Substitutions in a minibinder against a rubrerythrin domain protein

The target is the rubrerythrin diiron-binding domain-containing protein of Eutreptiella gymnastica.

Target sequence: MAVRRCVGGVQPLAGIHAVRTMQTQTKTARDHVLEVEIAGEEFYKKLAQTAPEPLDEVFSRLAAEEHEHHETLSKAFDVGNIPVLHESDIADVAHNIYKSIEKDRGMSKDMKSLLDIYIQARDMEAKNRDHYFKLAEEEKNPEAKKLWEFMALEEHKHYKAMDEMVKFVTDTDVWYYW

Starting binder sequence: QPNNSPKSLAYKEKIFAVYWRLKAGDYESPAEREADFQEYKRLLSEALHDPEIPAQAKDIAIILAKRMGIPLSEL

Here is the predicted structure of the unmutated complex.
């Protein structure tokens, strides 16, 4: 049967032939990957609760995407069904939010005080991305390899959103001190 | 900020407006970007040589020059 076209330009990974390879992952390896996604979700939820508007929206969106990652992986592991994969636009959304903050009045003292946490989040995303790329390199099933590569690229978008936040805080500091 | 005169604030507004355009990179041509880059250098040079601009603002102007790769010898 022909592969159906995916809405949004990315061909869906049909789950039909990935089932066996994903299900042969060890339970400990599966649990580790799922735990990483849960930890990311909880980390960003806490940031969203304390961040001032409109910055809280970036963190809420990141938390939601970590949740979606967990659900995608759970379905792949449990039933071998890889759902339709949609590329995130979080880097563009975050960029627009940061530009709106610049336009209005710049970064507040509360936003700046969290700089070390923004750096930690960025570095966490880089580590998670690199881990998914390593899983892709080791993967022998082509459909599972595409899933690992997709996850790596999504974590890279999270990295980009946080790296721009770090840069935005440092640039706003020079504006504020002029 | 307590130490900023209207003149210093005018430099601040102009310099950062160009800085943010340069960072965004949304130019239709390399010539338009080059024109903004030369305007940026000109504004930084003027602020650095103006005795009415406070030392703190001049320190920030130096940081802004460095971020765009402009040697101080060119300002």
């Amino acid at each position: 049967m022909a592969v159906r076209r995916c809405v949004g330009g990315v061909q869906p990974l049909a789950g039909i032939h990935a089932v066996r390879t994903m299900q042969t992952q060890t339970k400990t390896a599966r649990d580790h990957v799922l735990e990483v996604e849960i930890a990311g979700e909880e980390f960003y939820k806490k940031l969203a609760q304390t961040a001032p508007e409109p910055l809280d929206e970036v963190f809420s969106r990141l938390a939601a995407e970590e949740h979606e990652h967990h659900e995608t992986l759970s379905k792949a592991f449990d039933v071998g069904n890889i759902p339709v994969l949609h590329e995130s636009d979080i880097a563009d959304v975050a960029h627009n939010i940061y530009k709106s903050i610049e336009k209005d009045r710049g970064m507040s003292k509360d936003m700046k005080s969290l700089l070390d946490i923004y750096i930690q989040a960025r570095d966490m995303e880089a580590k998670n991305r690199d881990h998914y790329f390593k899983l892709a390199e080791e993967e022998k099933n082509p459909e599972a390899k595409k899933l690992w590569e997709f996850m790596a690229l999504e974590e890279h978008k999270h990295y980009k959103a946080m790296d721009e936040m770090v840069k935005f805080v440092t640039d706003t500091d020079v504006w504020y001190y002029w | 900020q307590p130490n900023n005169s209207p003149k210093s604030l005018a430099y601040k507004e102009k310099i950062f407006a160009v800085y943010w355009r340069l960072k965004a990179g949304d130019y239709e041509s390399p010539a338009e970007r080059e024109a903004d880059f030369q305007e940026y250098k000109r504004l930084l040079s003027e602020a650095l040589h103006d005795p009415e601009i406070p030392a703190q603002a001049k320190d920030i102007a130096i940081i802004l020059a460095k971020r765009m790769g402009i040697p101080l010898s060119e300002l």

All structures here are computer models, and all effects on binding are predicted by scoring them rather than measured.

Problem 1. The starting binder, the first parent sequence, cannot be placed reliably on the target, so its R67 in helix 3 has no contacts to assign. What does the substitution R67V do?

Solution. Computed binding goes up sharply, and R67V enters the parent sequence. V67 rests against target V166 and K167, and its backbone hydrogen-bonds to target R122. A compact nonpolar side chain probably suits this spot better than a long, positive one near the target's own positive R122 and K167.

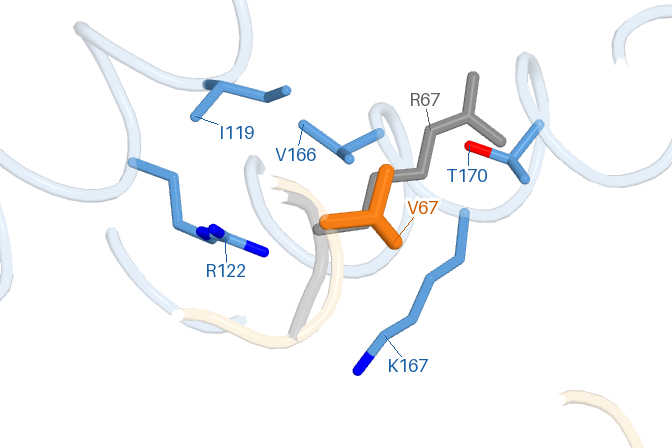
R67V, with the old binder laid onto the new pose, shows the old side chain in gray, the new in orange, and target I119, R122, V166, K167 and T170 in blue. Dashes in these pictures mark polar contacts in a single prediction; the text goes by what most predictions agree on, which may be fewer bonds.

Problem 2. In helix 1, binder F16 lies against target V174 and W175. How does F16L fare?

Solution. The variant is a far better predicted binder and becomes the parent sequence. L16 touches only W175, and binder I15, Y19 and L64 now reach that tryptophan too, although V67 loses target K167. The smaller leucine may let both binder helices close around the indole ring.

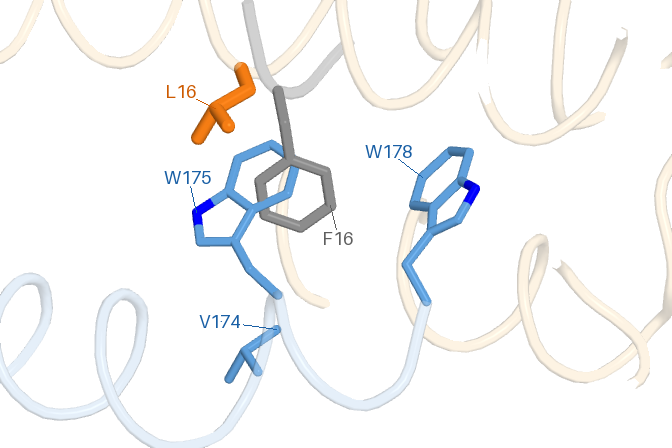
F16L is shown with target V174, W175 and W178.

Problem 3. Binder V67 touches target V166 and T170, with a backbone hydrogen bond to R122. What follows from V67I?

Solution. It is far inferior by the score, so valine stays. I67 keeps the same partners, and binder I63 gains target L115. The extra carbon might crowd the site, but the contacts do not explain so large a loss.

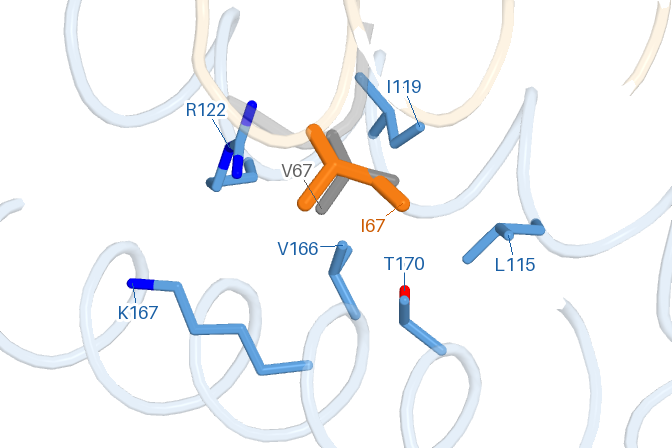
V67I appears among target L115, I119, R122, V166, K167 and T170.

Problem 4. Binder K12, in helix 1, lies along target W175 and W178 and hydrogen-bonds to the W175 backbone. What is the effect of K12N?

Solution. Computed binding goes down steeply, and lysine is retained. N12 touches W178 and hydrogen-bonds to the backbones of target Y176 and W178. Binder residues 12, 15 and 16 all lose W175, L16 turns to target Y176 and Y177, and binder Y19 trades packing against target T170 for a hydrogen bond. The short amide seems to favor a different arrangement that leaves W175 less well held.

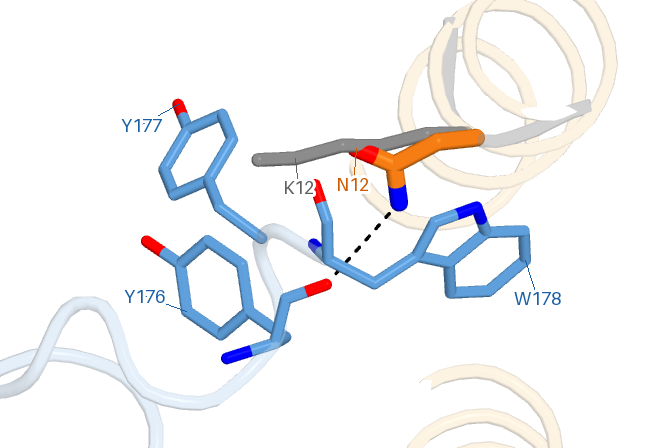
K12N is shown with target Y176, Y177 and W178, the old binder laid onto the new pose.

Problem 5. Binder S8, in helix 1, hydrogen-bonds to target W178 through both its backbone and its side chain. How does S8T compare?

Solution. The score is essentially unchanged, and the parent sequence keeps serine. T8 retains the backbone bond but replaces the side-chain bond with packing against W178, which may be a roughly even exchange.

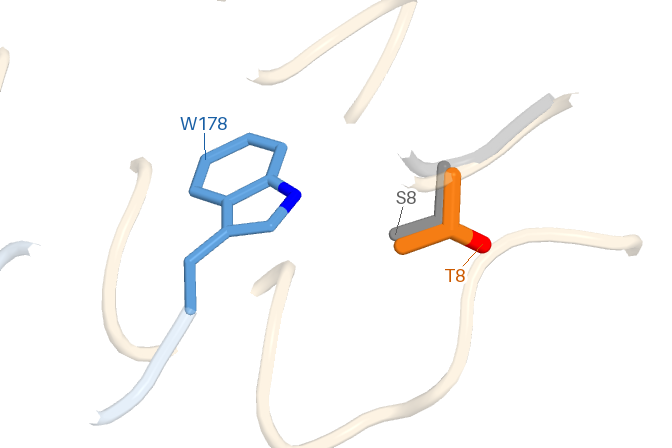
S8T is drawn beside target W178.

Problem 6. In helix 3, binder A61 touches target W178. What happens with A61T?

Solution. Computed binding stays about level, and the substitution is not adopted. T61 still touches W178, while binder L64 loses target V174. The position apparently tolerates a somewhat larger neutral residue without profiting from it.

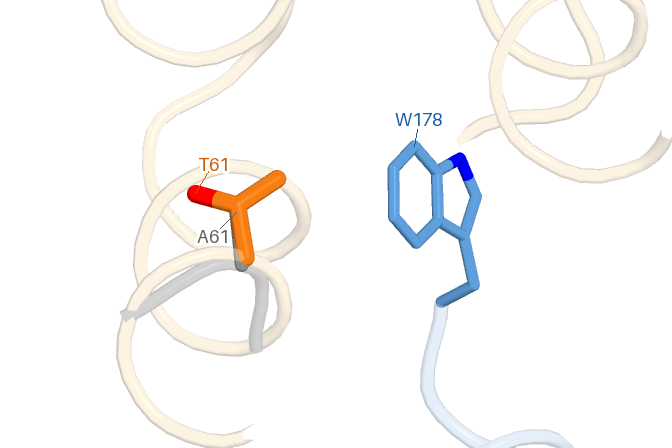
A61T is shown next to target W178.

Problem 7. Binder A57, also in helix 3, contacts target W178. What does A57I bring?

Solution. The variant is superior by the score, and A57I joins the parent sequence. I57 still meets W178, binder K12 gains a hydrogen bond to that residue's backbone, and V67 regains target K167. Binder Q56 loses its hydrogen bond to the backbone of target Y177. The larger hydrophobic side chain probably covers more of the W178 ring.

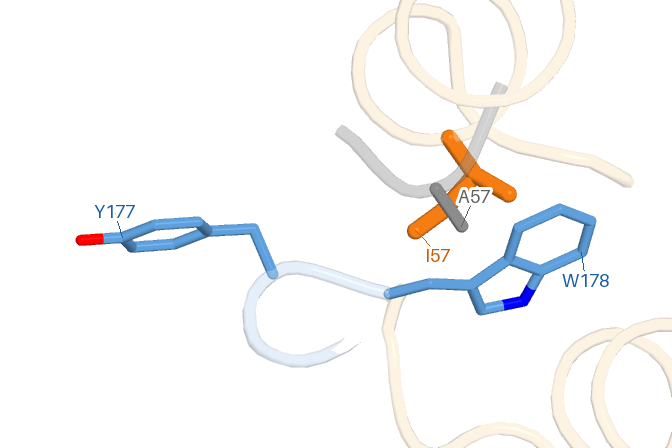
A57I appears with target Y177 and W178.

Problem 8. Binder Y11, in helix 1, leans on target W178. How does Y11F, which removes its hydroxyl, affect the prediction?

Solution. This is a much poorer predicted binder, so tyrosine remains. F11 still touches W178, but binder S8 loses its hydrogen bonds to that residue, and K12 loses its bond to the target W175 backbone. The hydroxyl has no modelled hydrogen bond to the target, so any role in positioning these neighbors may be indirect.

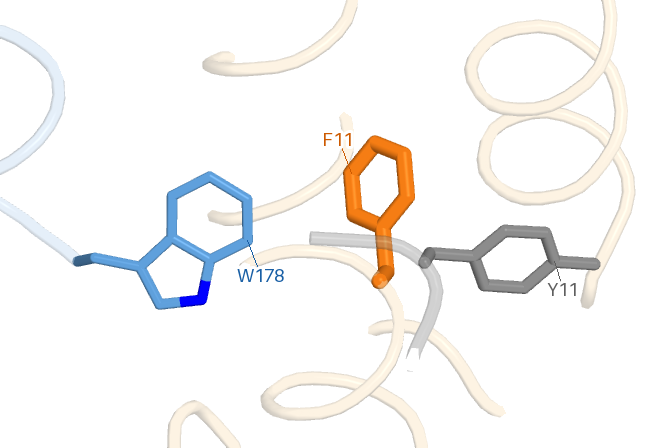
Y11F is drawn with target W178.

Problem 9. In the current parent sequence, binder A61 only grazes target W178. What results from A61D?

Solution. Computed binding goes down a long way, and alanine stays. The model no longer settles on a reliable complex. Since threonine is tolerated in trial 6, charge is a likelier cause than size: a carboxylate is costly to shield from water beside an indole.

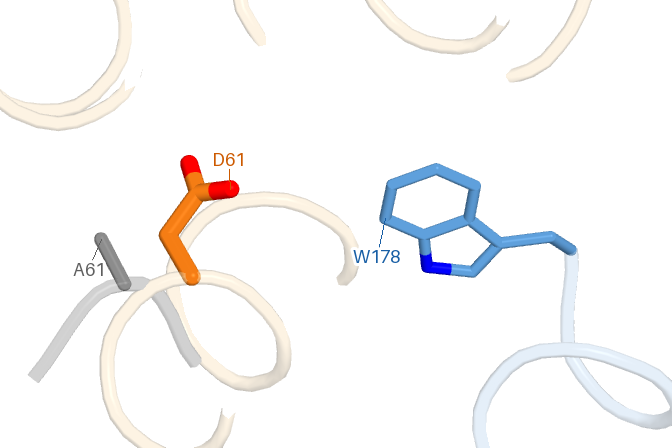
A61D is shown near target W178.

Problem 10. Binder V67 now contacts target V166, K167 and T170 and keeps its backbone bond to R122. How does V67L perform?

Solution. By the score it is far inferior, and it is set aside. L67 holds those contacts and adds target I119, but binder Y11, Y19 and I63 lose target W178, T170 and V174, respectively. The longer side chain may nudge the binder out of position elsewhere.

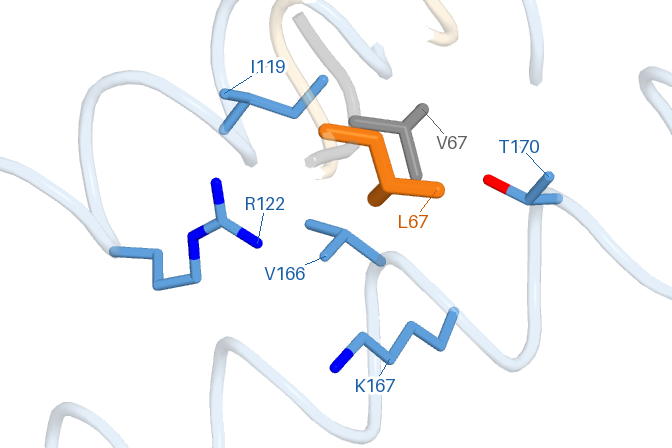
V67L appears among target I119, R122, V166, K167 and T170.

Problem 11. Binder K12 lies against target W175 and W178 and now hydrogen-bonds to the backbone of each. What does K12L do?

Solution. The result is a far poorer predicted binder, with no dependable placement on the target, and lysine stays. A leucine side chain cannot donate hydrogen bonds. Taken with K12N, this suggests that the site needs both the long hydrocarbon stem of lysine and its charged tip.

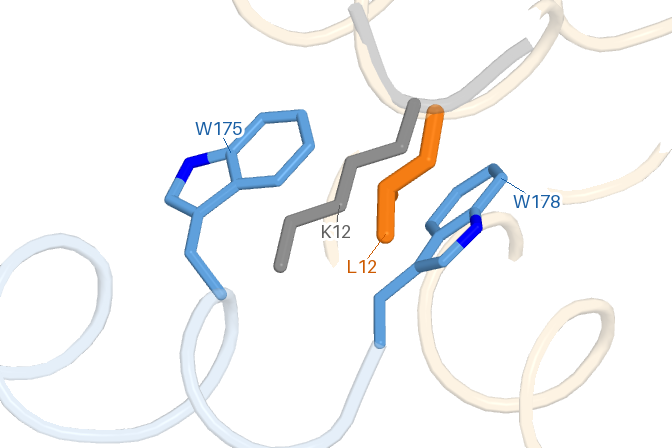
K12L is shown with target W175 and W178, the variant laid onto the earlier design's pose.

Problem 12. Binder I15, in helix 1, touches target W175 and W178. What is the outcome of I15N?

Solution. Computed binding goes down, so isoleucine is kept. N15 touches W175 alone. Binder L44 gains W178, but binder K23 and M68 lose target K167. A polar amide is probably a worse filler between the aromatic rings.

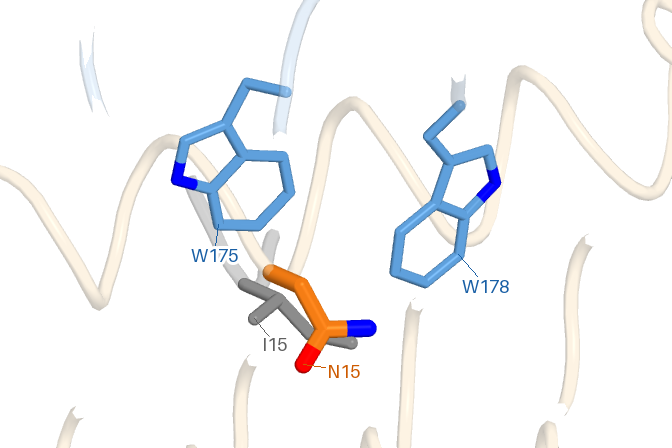
I15N is drawn with target W175 and W178.

Problem 13. Binder V67 still sits against target V166, K167 and T170, its backbone bonded to R122. With F16L and A57I in place, how does V67R fare?

Solution. The variant is far inferior by the score, and valine remains. As with the starting binder, no trustworthy complex emerges. The other substitutions evidently cannot make up for arginine here, presumably because of its bulk and charge.

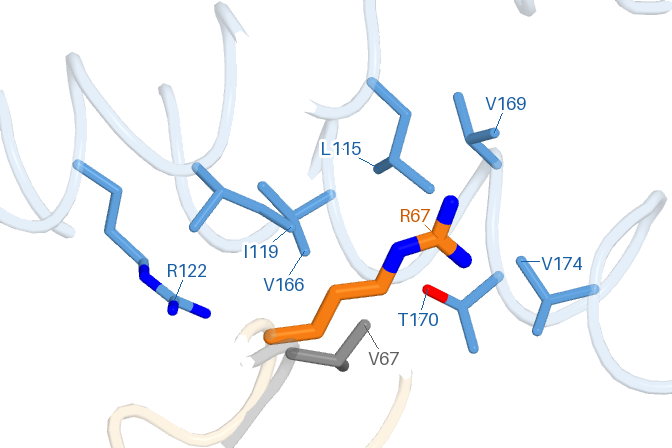
V67R, with the variant laid onto the earlier design's pose, is shown among target residues including I119, R122, V166 and T170.

Problem 14. Binder K23, in helix 1, touches target K167 and D171 and forms a salt bridge with the latter. What follows from K23E?

Solution. It makes a poorer predicted binder and is not carried forward. E23 still touches K167, but the salt bridge is gone and its negative charge lies close to D171. Replacing attraction with repulsion is the likely cost.

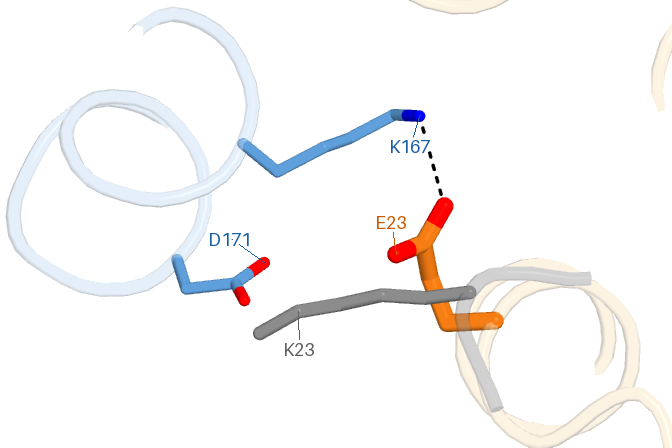
K23E appears beside target K167 and D171.

Problem 15. Binder S8 still has its backbone and side-chain hydrogen bonds to target W178. What happens with S8Y?

Solution. Computed binding goes down, and serine stays. Y8 keeps only the backbone bond, and binder Y11 loses W178. Threonine gives up the side-chain bond without penalty, so the trouble is probably a bulky ring that offers no packing in return and disturbs its neighbor.

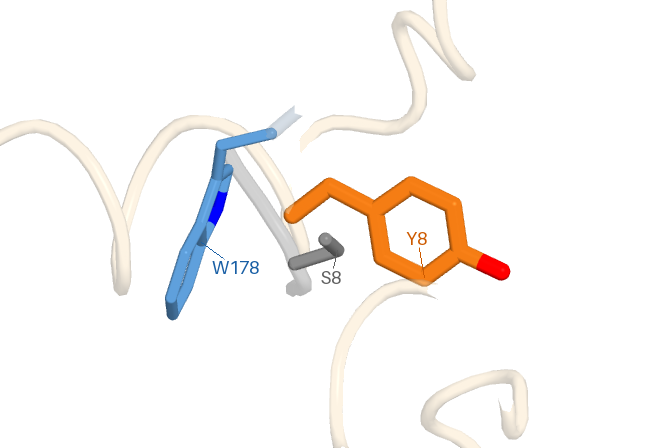
S8Y is shown with target W178.

Problem 16. Binder G69, in a loop, makes only glancing contact with target R122. How does G69Y compare?

Solution. It is inferior by the score, leaving the parent sequence unchanged. Y69 rests against target R122 and Y159 and hydrogen-bonds to Y159 and D163. Binder I63 gains target K112 but loses V174, and binder Y11 loses target W178. The new contacts may come at the price of drawing the binder away from the target's C-terminal end.

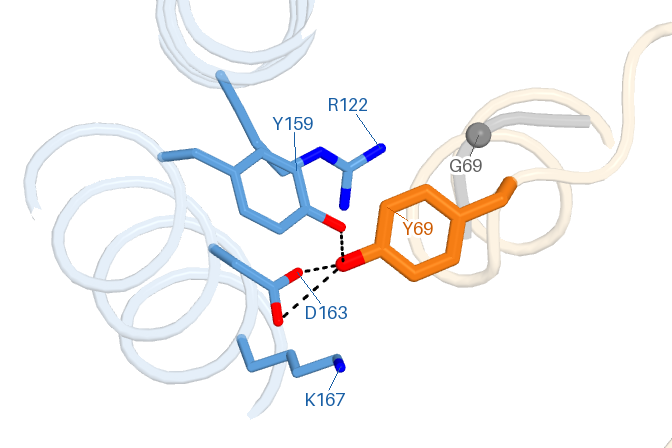
G69Y is drawn with target R122, Y159, D163 and K167.

The best design overall carries F16L, A57I and R67V and is a far better predicted binder than the start, with a confidently modelled interface.

Final binder sequence: QPNNSPKSLAYKEKILAVYWRLKAGDYESPAEREADFQEYKRLLSEALHDPEIPAQIKDIAIILAKVMGIPLSEL

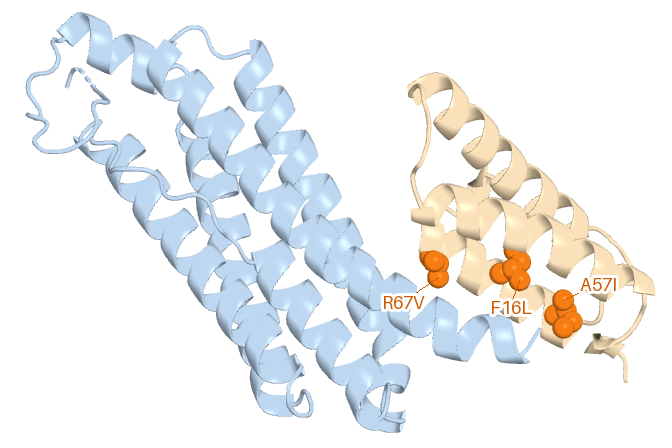
The whole final complex shows the target in pale blue, the binder in pale orange, and the side chains that differ from the start as orange spheres.

The predictions favor a binder whose helices 1 and 3 enclose target W175 and W178. They prefer aliphatic side chains at binder I15, L16 and I57, alongside the packing of Y19, I60 and L64. Near the target's C-terminus they favor tyrosine at binder position 11, lysine at 12 to combine packing with hydrogen bonds to the target backbone, and a small residue such as serine or threonine at 8.

Further along the target helix, the predictions favor a positive residue at binder position 23, opposite target D171, and valine at 67, against target V166, K167 and T170. Binder K66 also forms a modelled salt bridge with target D116, though no trial tests it. The predictions disfavor side chains larger than valine at binder position 67, negative charge at 23 or 61, a polar amide at 15, and a bulky ring at 8, 16 or 69, even where the larger residue gains contacts of its own.